Nanobody substitutions against an acyl carrier protein

The target is an acyl carrier protein from Actinomycetota, possibly one domain of a longer chain.

Target sequence: MRKKGELVSDHTYEDRLAIREALQQFGRLNRPVAQLSDDSDLFAVGFTSHATVNVMLAIEDALDIEFPDELLNRSTFASIDSLAGAVQLSRGQL

Starting nanobody: QVQLVESGGGLVQAGGSLRLSCAASGSDFSNYVMGWYRQAPGKQRELVAAISSTGLTLYADSVKGRFTLSRDNAKNTVYLQMNSLKPEDTAVYYCNVRADYDYWGQGTQVTVSS

Computed backbone of the complex, before any changes:
Amino acid sequence: MRKKGELVSDHTYEDRLAIREALQQFGRLNRPVAQLSDDSDLFAVGFTSHATVNVMLAIEDALDIEFPDELLNRSTFASIDSLAGAVQLSRGQL
Amino acid sequence: QVQLVESGGGLVQAGGSLRLSCAASGSDFSNYVMGWYRQAPGKQRELVAAISSTGLTLYADSVKGRFTLSRDNAKNTVYLQMNSLKPEDTAVYYCNVRADYDYWGQGTQVTVSS
Repeated sequence: MRKKGELVSDHTYEDRLAIREALQQFGRLNRPVAQLSDDSDLFAVGFTSHATVNVMLAIEDALDIEFPDELLNRSTFASIDSLAGAVQLSRGQL
Repeated sequence: QVQLVESGGGLVQAGGSLRLSCAASGSDFSNYVMGWYRQAPGKQRELVAAISSTGLTLYADSVKGRFTLSRDNAKNTVYLQMNSLKPEDTAVYYCNVRADYDYWGQGTQVTVSS
């Protein structure tokens, strides 16, 4: 069995940074993304269903992933936390 | 160092329930995806359910509505509640942690009789 270096090289920071950048560029939110916590309800701050497609594509491009169809629902896009979970699950698809 | 210990498998009649547990040790896996795969004889290993570090779940279509995956990060443990079991669910079930390298348990047998 191979030993781990898992805590030093996990993707948590990279994923959340990419999500925040995508939301800033394409989310059309009514306040700066820097003012949001990871659990903030994005739809409550102006995230529309039209913007979710552009944000998803930006995240997929930045991280070289594809969201599985099963995760393409409103709850996935409700917060930075839920988007980060979807990114994690998408990395495990292959 | 890293160990995944499955428990809760066994023999059950169709329509019954089982609860699988997987306790991970040797590191903190709270920031990683954990889940369950299964393999029936002569078949490829397939994903059953996965749960993100934030609690988002993904299920295989064949188990949606019948299986529920949850995690307890304080115990480094995932649970798979399997309800309404069918003979087609018969397989060896493997716990998985996806980190910089996939970690696998040794598997626990689930057998569903008709």

The site centres on helical surface near the target's C-terminus, where L71, G85, A86 and L89 form a nonpolar patch bordered by E70, D81 and Q88. Numbering runs sequentially along each chain, without an antibody scheme. Every structure and outcome here is computed, and no affinity is measured. Each mutant is built on the working design, the best so far, and compared with it.

1. Problem: Binder L56 in CDR2 rests on target L71, G85, A86 and L89, and binder L58 on target E70 and L71. What do L56I and L58R do to predicted affinity? Solution: They lower it sharply, and no reliable pose emerges. A charged arginine may suit the nonpolar patch poorly, though the substitutions cannot be judged separately.

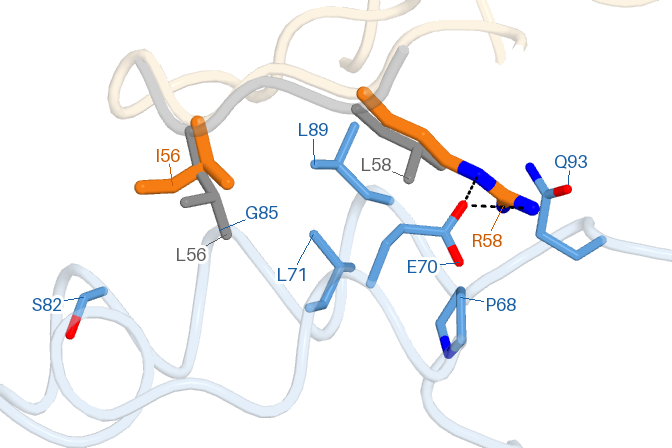
L56I and L58R near target E70, L71 and L89, with old side chains gray, new ones orange and target residues blue. These views use one predicted model apiece and draw its polar contacts as dashes; only those that persist from model to model count as bonds in the text.

2. Problem: Binder T54 hydrogen-bonds to the backbone of target D81, L58 meets target E70 and L71, and R98 in CDR3 lies against target G92. Would ordering T54P, L58R and R98K give us a better predicted binder? Solution: No, a far worse one, again without a dependable pose. Sharing L58R with the previous mutant makes that arginine a suspect, despite the nearby acidic target E70.

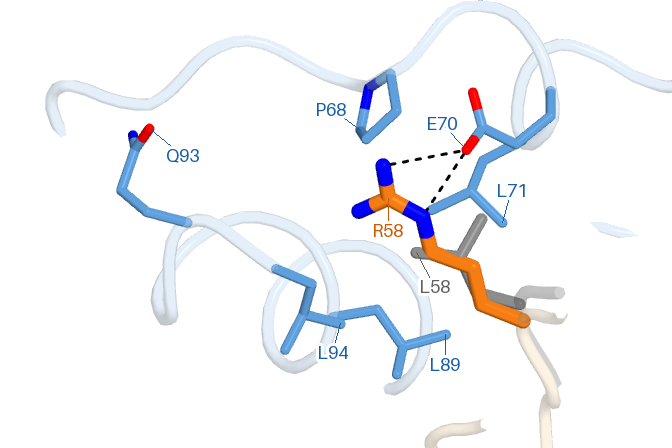
L58R beside target P68, E70, L71 and L89.

3. Problem: Binder S52 sits against target G85 and L89, L56 covers the nonpolar patch, and D100 grazes target S9. Would the S52F, L56I, D100L mutant be preferred in the prediction? Solution: No, the working design is strongly favored, and the mutant cannot be placed with confidence. Phenylalanine may be too bulky where the binder approaches a helix at a glycine.

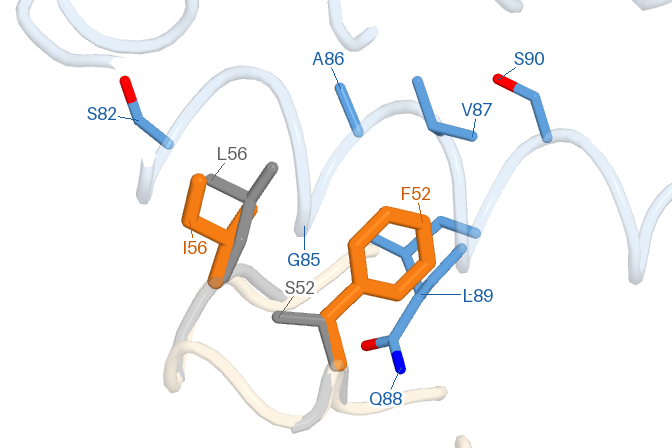
L56I and S52F, laid onto the earlier pose, near target G85, A86 and L89.

4. Problem: In CDR1, binder G26 has no steady partner and N31 makes a backbone hydrogen bond with target Q88, while L56 lies on the patch. Do G26P, N31S and L56Y render the binder less effective in the model? Solution: Yes, far less. With no trustworthy pose, contacts cannot explain it. Tyrosine could crowd the patch, or proline could strain CDR1.

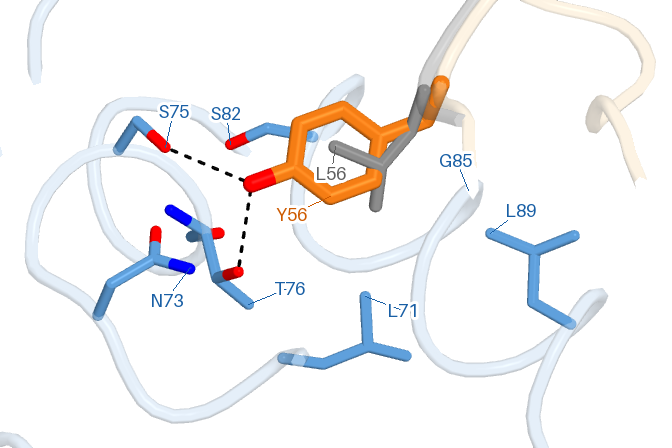
L56Y near target L71, S75, S82 and L89.

5. Problem: Binder T54 rests on target D81 and bonds to its backbone, and R98 contacts target G92. Good or bad for predicted binding: T54S with R98Y? Solution: Bad. S54 only brushes target S82, and Y98 target R91 and G92. The pose shifts, and binder N31 and S53 lose their hydrogen bonds to target Q88. The likely cost is contact lost without replacement.

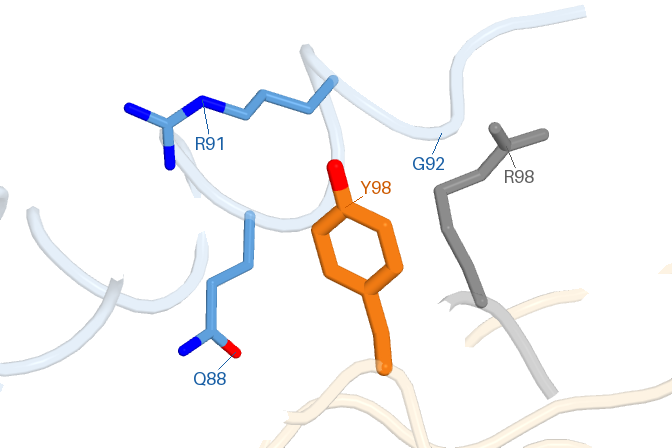
R98Y near target Q88, R91 and G92.

6. Problem: Binder S52 meets target G85 and L89, S53 hydrogen-bonds to target Q88, and R98 touches target G92. Does the S52A, S53Y, R98K mutant retain less predicted affinity? Solution: No, it holds more and becomes the working design. A52 keeps serine's contacts, Y53 lies against target Q88 while retaining the backbone bond, and K98 extends to target L94. In a shifted pose, binder L47 and A50 also reach L94, while T54 loses its bond to target D81 but meets G85. Broader nonpolar contact plausibly outweighs the lost hydrogen bonding.

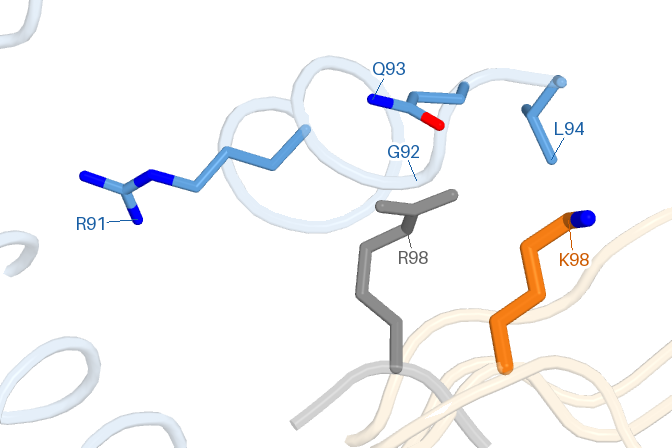
R98K beside target G92, Q93 and L94.

7. Problem: Binder L56 now contacts target G85, A86 and L89, Y59 grazes target E70, and D100 rests on target K4. What do L56I, Y59H and D100E do to predicted affinity? Solution: They lower it. I56 meets target S75, A86 and L89, H59 hydrogen-bonds to target E70, and E100 pairs backbones with target V8. However, the pose moves and binder L47, A50 and K98 all leave target L94, which may cost more than the new bonds repay.

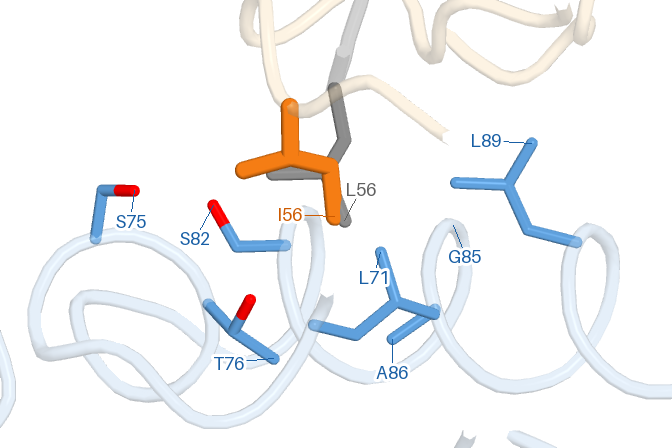
L56I among target S75, A86 and L89.

8. Problem: Binder T54 lies on target D81 and G85, L56 on target G85, A86 and L89, and Y59 just reaches target E70. Would ordering T54P, L56I and Y59H give us a better predicted binder? Solution: Yes, and all three carry forward. P54 sits on target D81 and S82, I56 on S82 and L89, and H59 hydrogen-bonds to target E70. The shifted pose brings binder Y53 onto target D81, L58 onto L89 and K64 onto E70. Binder N31 loses its bond to target Q88, and L47 and A50 leave target L94. Since L56I and Y59H also appear in mutant 7, context matters: proline may stiffen CDR2 in a shape that suits them.

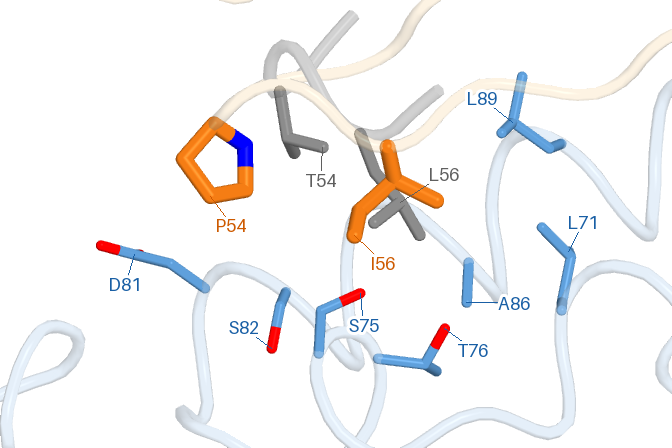
L56I and T54P near target D81, S82 and L89.

9. Problem: Binder Y53 rests on target D81, L58 spans target P68, E70, L71, L89 and Q93, and Y101 grazes target L7. Would the Y53Q, L58V, Y101R mutant be preferred in the prediction? Solution: No, the working design is expected to bind better. Q53 makes only glancing contact, V58 misses target P68 and Q93, and R101 finds no steady partner. CDR1 gains contacts with target L7 and Q88, apparently too little to offset the thinner CDR2 packing.

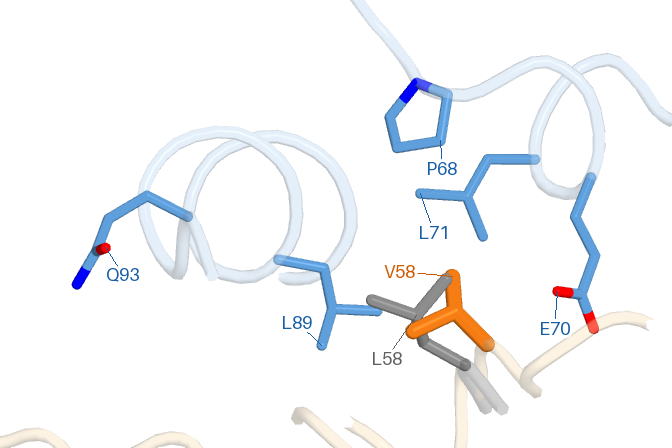
L58V near target P68, E70, L71, L89 and Q93.

10. Problem: Binder I51 brushes target L89, A52 sits on target G85 and L89, and Y53 on target D81. Do I51L, A52V and Y53N render the binder less effective in the model? Solution: Yes, far less, and it docks differently. L51 has no steady contact, V52 still meets target G85 and L89, and N53 only skims the surface. Valine's extra bulk or the missing ring could be unseating CDR2.

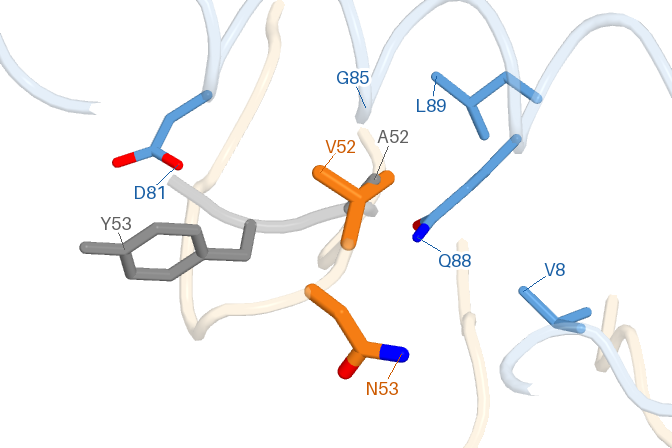
A52V and Y53N near target D81, G85, Q88 and L89.

11. Problem: Binder Y53 lies against target D81, H59 hydrogen-bonds to target E70, and D100 grazes target L7 and V8. Good or bad for predicted binding: Y53S, H59Y and D100S? Solution: Bad. S53 scarcely reaches target D81 and G85, and Y59 loses hold of E70. S100 gains a backbone bond with target V8, but the CDR2 losses probably dominate.

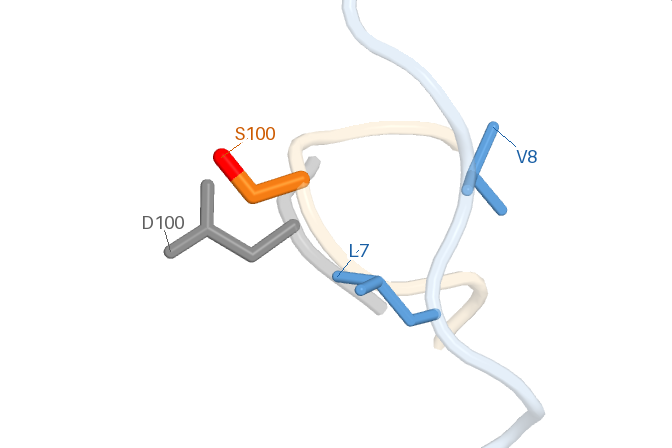
D100S beside target L7 and V8.

12. Problem: Binder I51 lightly touches target L89, Y53 rests on target D81, and T57 skims target E70, L71 and L89. Does the I51F, Y53L, T57L mutant retain less predicted affinity? Solution: Yes, much less. No credible pose remains to explain why. Position 51 usually points into a nanobody's core, so phenylalanine might distort the loop.

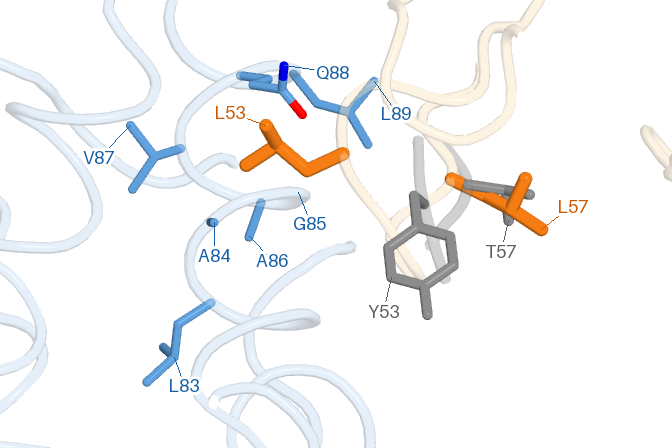
Y53L and T57L, laid onto the earlier pose, near target G85, Q88 and L89.

13. Problem: Binder A52, I56 and L58 all contact target L89, along with target G85, S82 and L71 respectively, among others. What do A52V, I56N and L58I do to predicted affinity? Solution: They lower it greatly, leaving the placement uncertain. Asparagine puts a polar amide where a hydrocarbon packed, and branching near the backbone at 52 and 58 may spoil the fit.

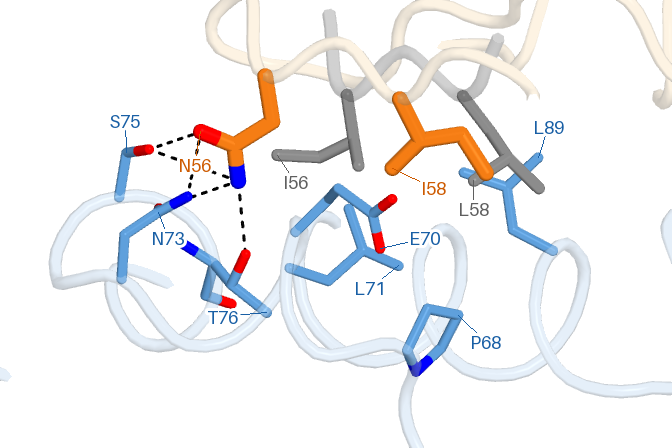
L58I and I56N near target P68, E70, L71 and L89.

14. Problem: In CDR3, binder D100 grazes target L7 and V8, and D102 has no steady partner. Would ordering D100E and D102S give us a better predicted binder? Solution: Yes, and this becomes the working design. E100 pairs backbones with target V8, and S102 with target G5 and E6, much as strands do in a sheet. Binder I56 also gains target A86, and K98 gains Q93. The V8 bond appears in losing mutants too, so removing a negative charge near target E6 may matter more, although D102S is not tested alone.

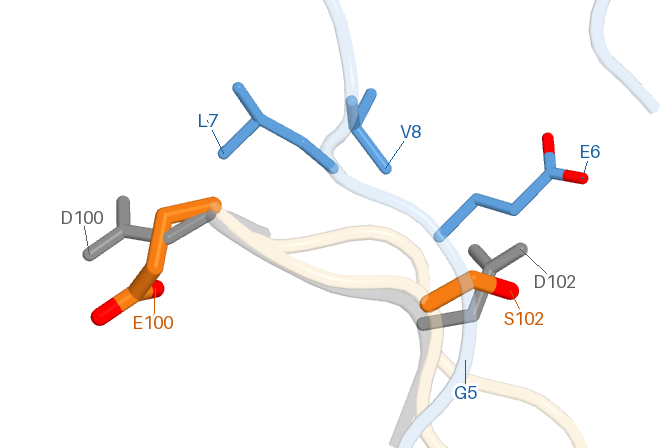
D102S and D100E alongside target G5, E6, L7 and V8.

15. Problem: Binder Y53 contacts target D81, S102 pairs with target G5 and E6, and Y103 lies on target K4. Would the Y53S, S102Y, Y103L mutant be preferred in the prediction? Solution: No, the working design is favored. Y102 packs against target E6, V8 and L94 but loses the G5 bond, while S53 and L103 barely reach their partners. Binder W104 gains target L94, but L58 loses L71 and K98 loses Q93. The lost rings at 53 and 103 may outweigh the added one.

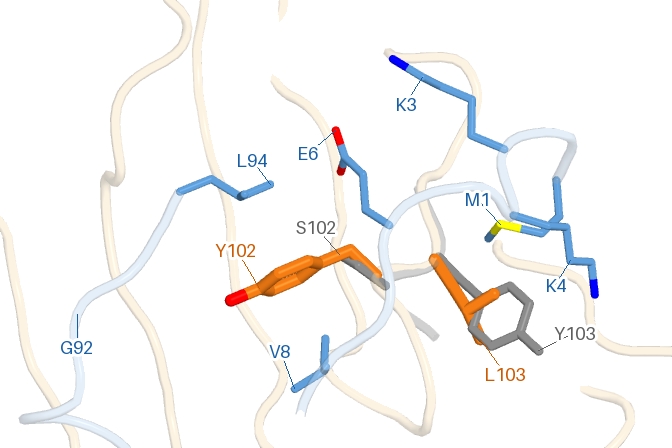
S102Y and Y103L near target K4, E6, V8 and L94.

16. Problem: Binder V33 meets target Q88 and L89, I56 covers target S82, A86 and L89, and Y103 rests on target K4. Do V33L, I56V and Y103W render the binder less effective in the model? Solution: Yes, less effective. L33 trades target Q88 for L94, V56 keeps the same partners, and W103 spreads across target K3, K4 and G5. Binder K64 leaves target E70, and S102 loses its bond to target G5. The larger side chains may disturb strand pairing, or valine may underfill the patch.

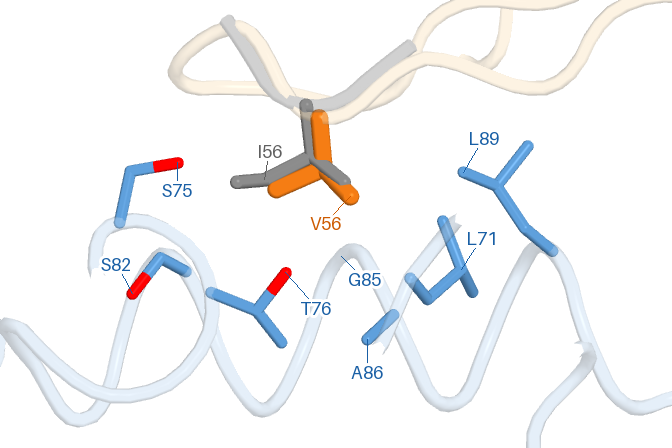
I56V near target S82, A86 and L89.

The best design overall is mutant 14, carrying S52A, S53Y, T54P, L56I, Y59H, R98K, D100E and D102S. It has a confidently modelled interface and is predicted to bind far better than the start.

Final sequence: QVQLVESGGGLVQAGGSLRLSCAASGSDFSNYVMGWYRQAPGKQRELVAAIAYPGITLHADSVKGRFTLSRDNAKNTVYLQMNSLKPEDTAVYYCNVKAEYSYWGQGTQVTVSS

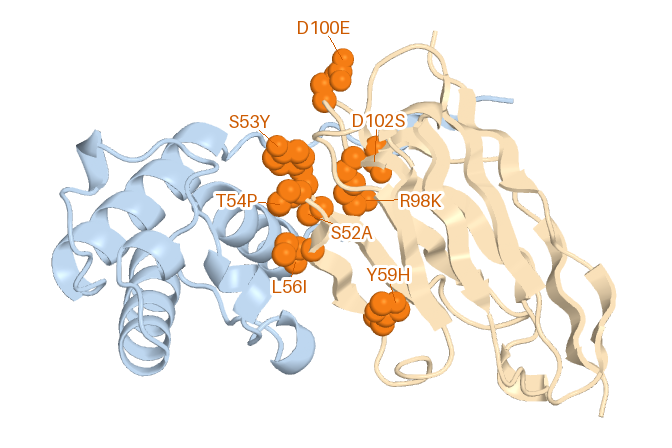
The final complex, with target pale blue, binder pale orange and side chains that differ from the start as orange spheres.

What does this target want? The predictions favor a close nonpolar fit around target L89, supplied by binder V33, a small A52, and the aliphatic I56 and L58. At the rim, they favor binder Y53 and P54 against target D81, hydrogen-bonding H59 at target E70, and K98 against target Q93 and L94. They also favor backbone pairing of binder E100, S102 and W104 with the target's N-terminal strand and adjoining V8, with a small, neutral side chain at 102 and tyrosines at 101 and 103 on target K4.

The predictions disfavor mutants that go larger than alanine or serine at 52, replace Y53 or L58, or put tyrosine, asparagine or valine at 56. Because substitutions always arrive in groups, these preferences are inferences about combinations, and a new hydrogen bond does not guarantee a predicted gain.